# Mutating a minibinder against a bacterial nucleotidyltransferase

A phenylalanine on the last helix of the target, a bacterial nucleotidyltransferase, lay among small alanine and threonine side chains, with acidic residues around the edges of the patch. A 69-residue helical minibinder was modelled against this surface. The structures and changes in binding described here were computed, and should be read as plausible estimates rather than measurements.

Target sequence: MKPIHTEEVQRILILLQLDAQRLMERIKKREKEYLHRFNISRTRSHFKDIFANRYEEISISTLKNISEEVIISADNFYTQADNLHWYFKQTEDMGVAAEDYCAKTICDIQAAYNTLTAFLRAEITGETE

Starting binder: HYTKKELTIESKRIYNDLYQVMKGGTTKKEINALKIKHRVLKDEAKAIGEKKLEEFFRKTARIFKELLQ

Predicted starting complex, target first:
Amino acid sequence: MKPIHTEEVQRILILLQLDAQRLMERIKKREKEYLHRFNISRTRSHFKDIFANRYEEISISTLKNISEEVIISADNFYTQADNLHWYFKQTEDMGVAAEDYCAKTICDIQAAYNTLTAFLRAEITGETE
Amino acid sequence: HYTKKELTIESKRIYNDLYQVMKGGTTKKEINALKIKHRVLKDEAKAIGEKKLEEFFRKTARIFKELLQ
Repeated sequence: MKPIHTEEVQRILILLQLDAQRLMERIKKREKEYLHRFNISRTRSHFKDIFANRYEEISISTLKNISEEVIISADNFYTQADNLHWYFKQTEDMGVAAEDYCAKTICDIQAAYNTLTAFLRAEITGETE
Repeated sequence: HYTKKELTIESKRIYNDLYQVMKGGTTKKEINALKIKHRVLKDEAKAIGEKKLEEFFRKTARIFKELLQ
């Protein structure tokens, strides 16, 4: 039951949960700020700070100890966040079409985040018998 | 009724199903149906001795149960 769940794996799962949570919070905070400003003259380096994460620092050998469902849902979440970051890097105009894309994409990221946290919570708490 | 291949296919569908639930618009009735479906899939996996699939569907059934609360 707990043999596949060492203290080291538990720490990794908690760090992943915290990293995902903080990334989601930064994205949601900037969505509010973005929606209050219809014309943004922000530099692309500003978006680097928003999308910074520690997921990239996790080694492949460390990931082998984590369940397939956590890996898949984490990949989905971070890939969608990266897609939004890429969109901001390539888009100089944040007009009405960009606002609609951003809002829709953030909703999708939120759903991916909720999916990831559901699996993380289940794995961190372990058996529920 | 369920083979290992069929159970494996169902286990891959969960990622999209759960994602769609998390996007919203899914009724509590539909979420309850998914919970019941995954409890059945868990029992079917147990019946054919697929311990990994059984544990997976137990986890997903629990997730849907918690979403109803």

The phenylalanine, F119, was covered by binder Y15 and L18 from helix 1 and T60 and I63 from helix 3. Binder Y19 and M22 lay over target A111, while K12, K23 and K59 paired with target carboxylates. Each variant was compared with the parent sequence, meaning the best design up to that point.

1. K12Y lowered predicted affinity sharply. In the parent sequence, this helix 1 lysine formed a salt bridge with target E68. Tyrosine has no positive charge to offer a carboxylate, which may explain the loss, but the variant could not be placed reliably on the target. The mutation was dropped.

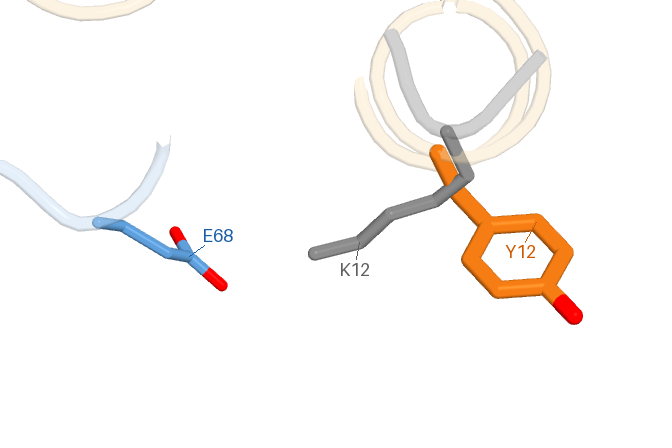
K12Y overlaid on the parent's pose near target E68, with the old side chain gray, the new one orange and target residues blue. These views use one predicted model apiece and draw its polar contacts as dashes; some don't hold up in repeat predictions, and the text doesn't count them.

2. With I63E, predicted affinity fell steeply. The isoleucine, on helix 3, had rested against target A118 and F119, and the variant had no dependable binding mode. A carboxylate probably pays heavily to shed its water beside a methyl group and an aromatic ring. I63 stayed.

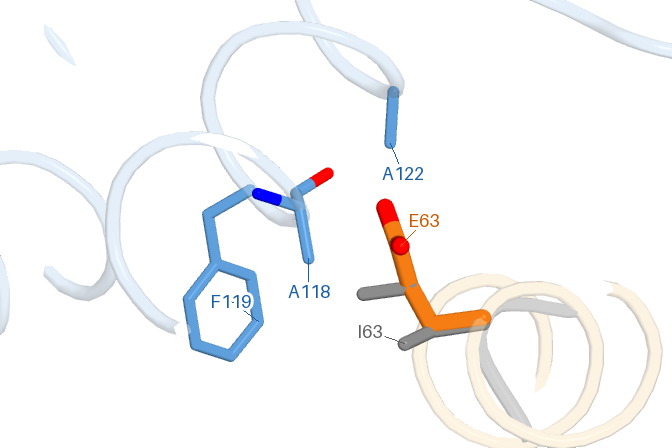
I63E overlaid on the parent's pose, with target A118, F119 and A122.

3. Predicted affinity rose with R58S. The arginine on helix 3 had made no consistent contact, whereas serine lay against target T128, hydrogen-bonded to it and to the backbone of E129, and joined E129 in a main-chain hydrogen bond. Binder R39 gained a salt bridge to E129, and R62 also touched that residue. The smaller side chain may have let the target's acidic tail settle against the binder. This variant became the parent sequence.

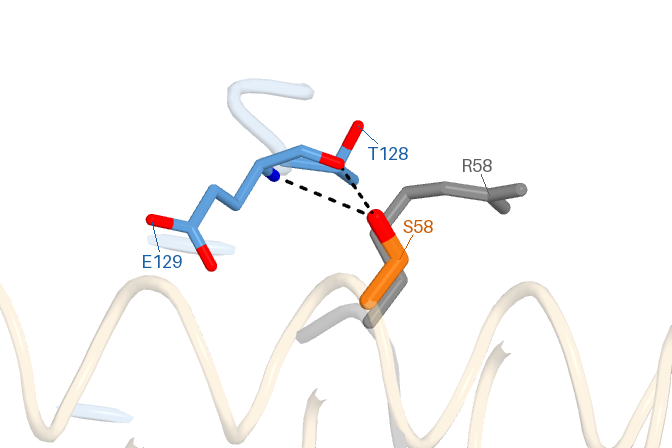
R58S beside target T128 and E129.

4. T26S left predicted affinity essentially unchanged. Neither threonine nor serine at this binder loop position touched the target consistently, so removing a methyl group had little to disturb. Elsewhere, binder R39 no longer nestled against target E129, and S58 lost a hydrogen bond to its backbone, with no evident cost. T26 was retained.

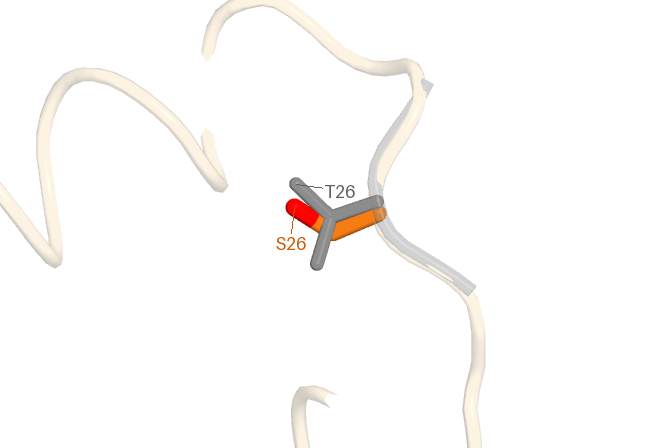
T26S, with no target residue near enough to draw.

5. Predicted affinity fell with M22G. The helix 1 methionine had spread across target A111, N114 and T115, while glycine only grazed the first two. Binder Y19 lost contact with target A112 and shifted its hydrogen bond from the backbone of D108 to the side chain, and binder K23 left A111. New contacts from binder K42 to target E129 and from K59 to E123 did not compensate. Lost nonpolar coverage was the likely cause, perhaps compounded by glycine's poor helix propensity, and methionine was kept.

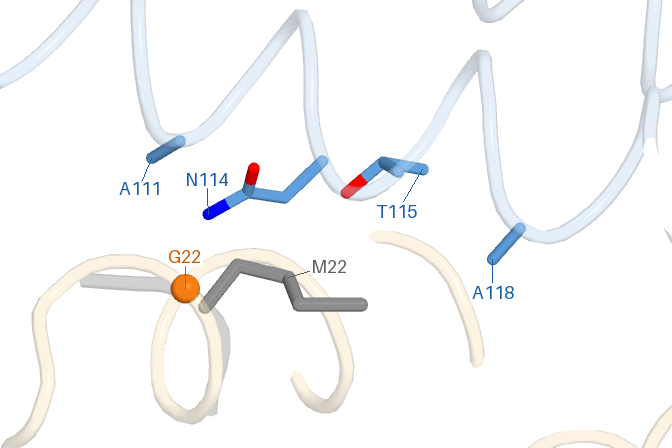
M22G facing target A111, N114, T115 and A118.

6. K59N caused a large fall in predicted affinity. From helix 3, the lysine had bridged target E69 and E123 and leaned on A122. Asparagine is short and neutral, so it presumably could not hold the glutamates together. The variant's position on the target was uncertain, and it was discarded.

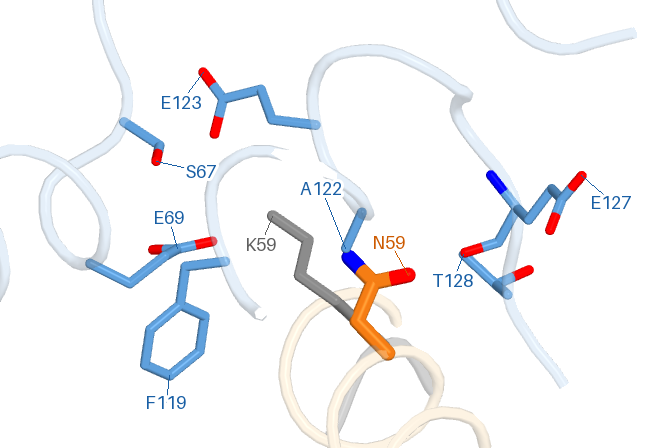
K59N overlaid on the parent's pose, with target residues including E69, A122 and E123.

7. Y15D sent predicted affinity far below that of the parent sequence. The helix 1 tyrosine had covered target E69, I72 and F119. Aspartate would leave the nonpolar surface bare and put a negative charge near E69, and either could account for the lack of a credible complex. Y15 remained.

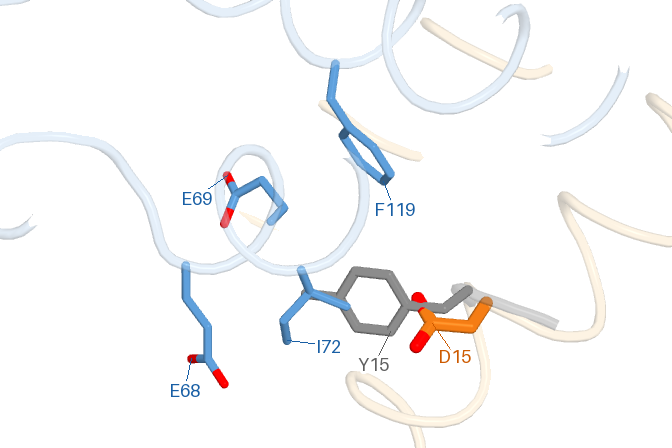
Y15D overlaid on the parent's pose, with target E68, E69, I72 and F119.

8. For K23H, predicted affinity fell a long way. This helix 1 lysine had paired with target D108 and laid its carbon chain on A111. Histidine is shorter and mostly uncharged at neutral pH, so it was probably a poor partner for the aspartate, although no trustworthy pose was available to confirm this. The lysine was kept.

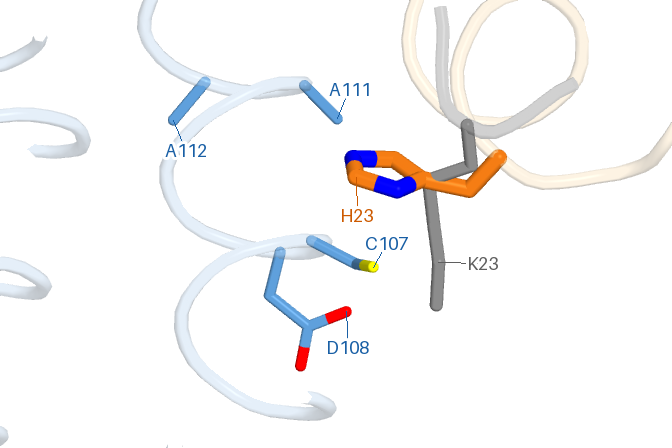
K23H overlaid on the parent's pose, with target C107, D108, A111 and A112.

9. K42E brought a steep fall in predicted affinity. The lysine, on helix 2, had only brushed target E129, and glutamate made no lasting contact. Binder S58 lost its main-chain hydrogen bond to E129, and binder R62 left T128 and gained a hydrogen bond to the backbone of A122. Binder E66 also moved away from the like-charged target E127. So light an original contact hardly explained the size of the fall, but the reversed charge may have repelled the acidic tail. The mutation was not carried forward.

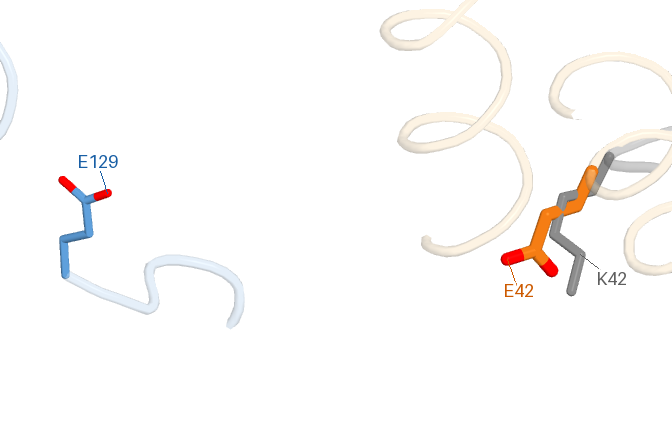
K42E near target E129.

10. Predicted affinity fell heavily with K59E. In place of the lysine's salt bridges to target E69 and E123, this mutation put another carboxylate between them. Repulsion seemed likely, though the result with neutral asparagine suggested that losing the lysine was damaging enough. No convincing complex emerged, and the parent sequence stood.

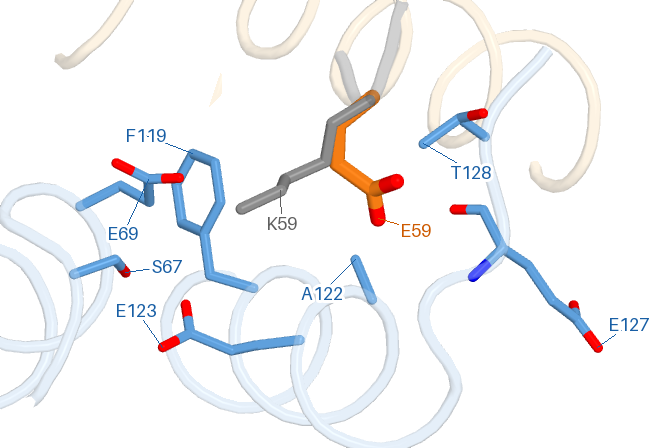
K59E overlaid on the parent's pose, with target residues including E69, F119 and E123.

11. K59Y also lowered predicted affinity greatly. Tyrosine offered bulk that might have covered target A122, but no charge for E69 and E123, and the binder's placement was again unresolved. Small polar, acidic and aromatic replacements had all fared badly, pointing to a need for a long, positive side chain. K59 stayed.

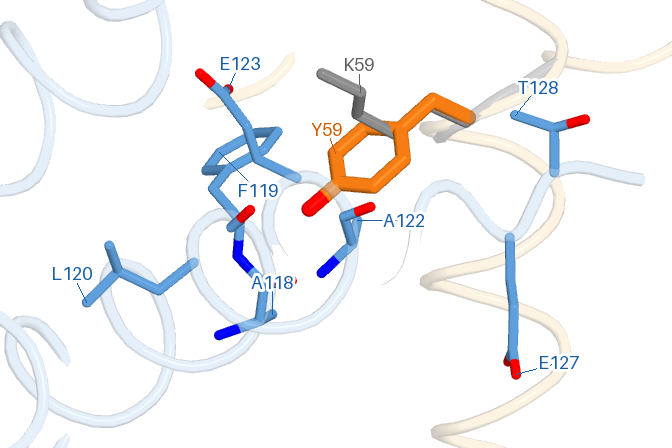
K59Y overlaid on the parent's pose, with target residues including F119, A122 and E123.

12. K12Y, this time in the parent sequence carrying S58, again produced a large fall in predicted affinity. As before, it removed the lysine that had paired with target E68 and left the pose in doubt. The added contacts with the target's tail evidently did not rescue it, and it was dropped.

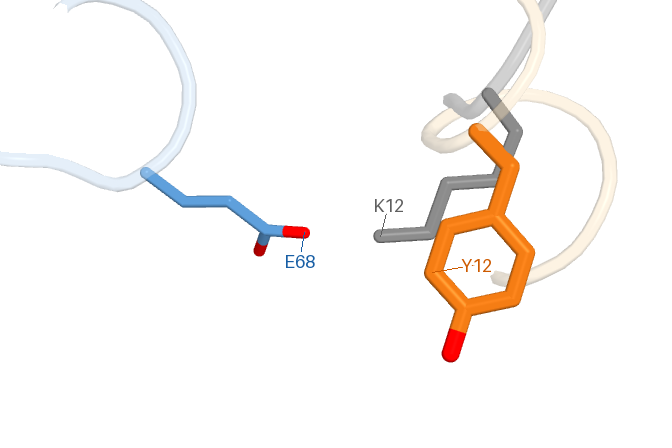
K12Y overlaid on the pose of the S58 parent, near target E68.

13. With K12A, predicted affinity fell sharply too. Alanine is small and suits a helix, yet this variant could not be positioned with confidence either. Tyrosine's bulk was therefore unlikely to be the whole problem, and the shared loss of a positive charge near target E68 was the simpler explanation. K12 was retained.

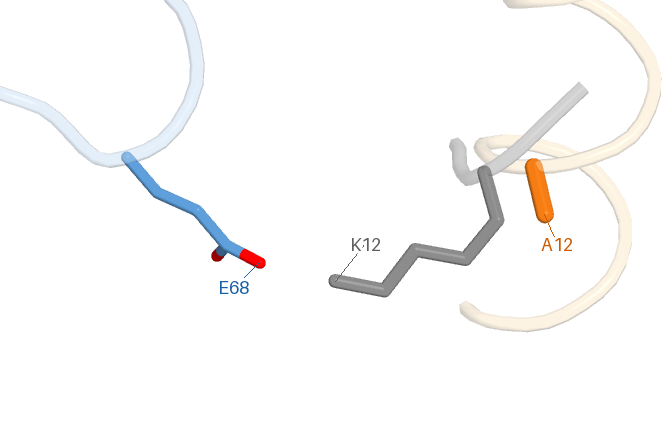
K12A overlaid on the parent's pose, near target E68.

14. I14R raised predicted affinity. The helix 1 isoleucine had only skimmed target F119, whereas arginine reached E69 and formed a salt bridge. Neighboring binder Y15 moved off E69 to lie against target S73 and N76, hydrogen-bonding to the latter. Binder F56 lost its contact with E69, and R39 lost its close fit against E129. Trading a marginal nonpolar contact for a positive charge plausibly suited this acidic edge, and the variant became the parent sequence.

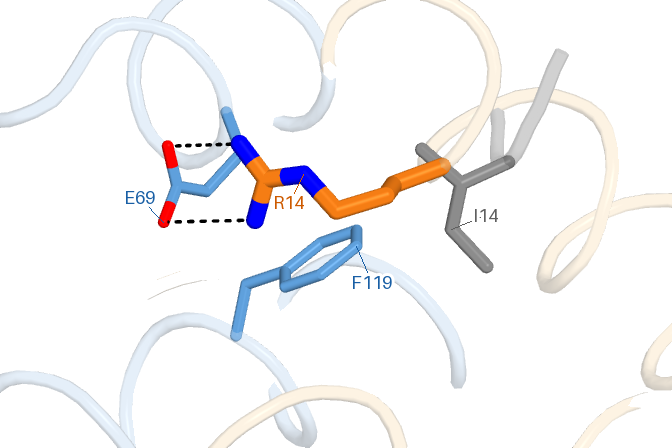
I14R with target E69 and F119.

15. Predicted affinity rose with H38S. Neither histidine nor serine at this helix 2 position made a persistent contact, so the effect appeared to be indirect. Binder F56 now lay against target E69 and F119, and K59 fitted against E69. Meanwhile, binder R14 lost its salt bridge to E69, and Y15 and R62 sat less snugly against target N76 and E127, respectively. Helix 3 may have seated better, but the contacts did not show why. S38 was carried forward.

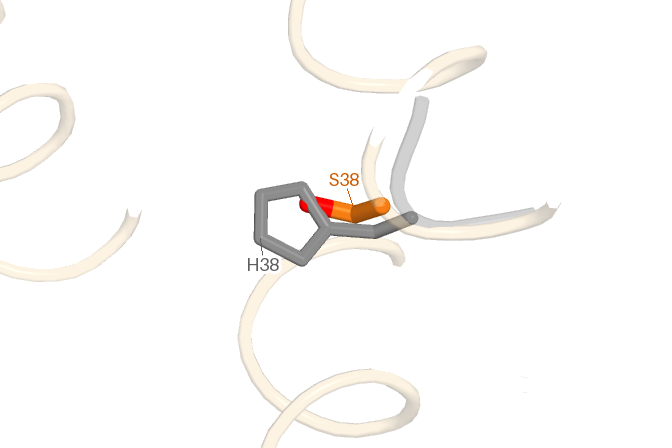
H38S, with no target residue near enough to draw.

16. S58R, a return to the original residue, made no appreciable difference to predicted affinity. Arginine touched target E127 in place of serine's contacts with T128 and E129. Binder R39 and A61 let go of E129, while R62 exchanged its salt bridge with E127 for contact with A122 and a hydrogen bond to T125. The tail apparently had more than one workable arrangement, and serine's earlier advantage seemed to depend on the rest of the binder. S58 was kept.

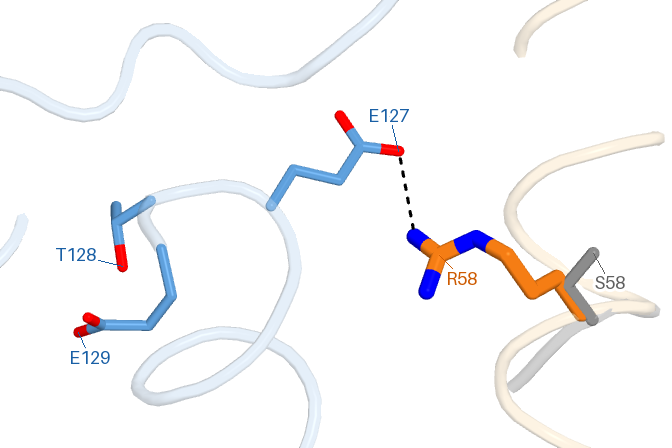
S58R with target E127, T128 and E129.

The best design carried I14R, H38S and R58S. Its predicted affinity was far above that of the starting binder, and its interface was modelled with confidence.

Final binder: HYTKKELTIESKRRYNDLYQVMKGGTTKKEINALKIKSRVLKDEAKAIGEKKLEEFFSKTARIFKELLQ

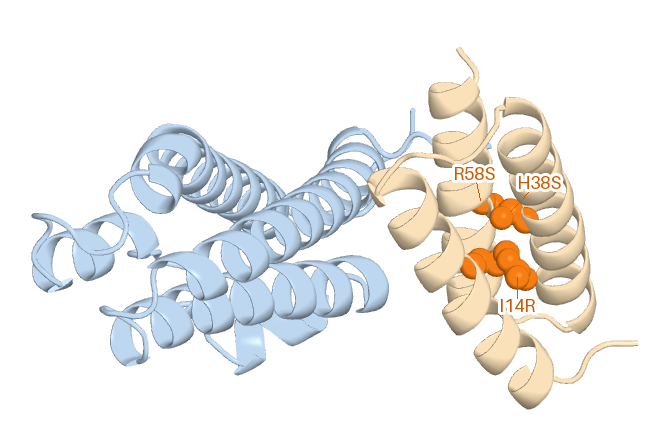
The final complex, with the target pale blue, the binder pale orange and the side chains that differ from the start shown as orange spheres.

The predictions favored a nonpolar center bordered by positive charge. Binder Y15, L18, F56, T60 and I63 enclosed target F119, while Y19 and M22 covered the surface around A111. The tyrosines also supplied hydrogen bonds, from Y15 to target N76 and from Y19 to Q80 and the backbone of D108. The mutations tested here argued for keeping an aromatic ring at binder position 15 and substantial nonpolar side chains at 22 and 63.

At the edges, the models favored long, basic side chains: binder K59 between target E69 and E123, K23 beside D108, and K12 and R14 on helix 1, although neither of the last two held a steady salt bridge in the final model. Binder R39, K42, R62 and K65 gathered the target's acidic tail, and E66 paired with target R121 despite lying near E127. Serine at binder position 38 helped without touching the target, while 58 ultimately accepted serine or arginine. The changes to avoid, on these predictions, were acids at binder positions 15, 42, 59 and 63, glycine at 22, and loss of the positive charge at 12, 23 or 59.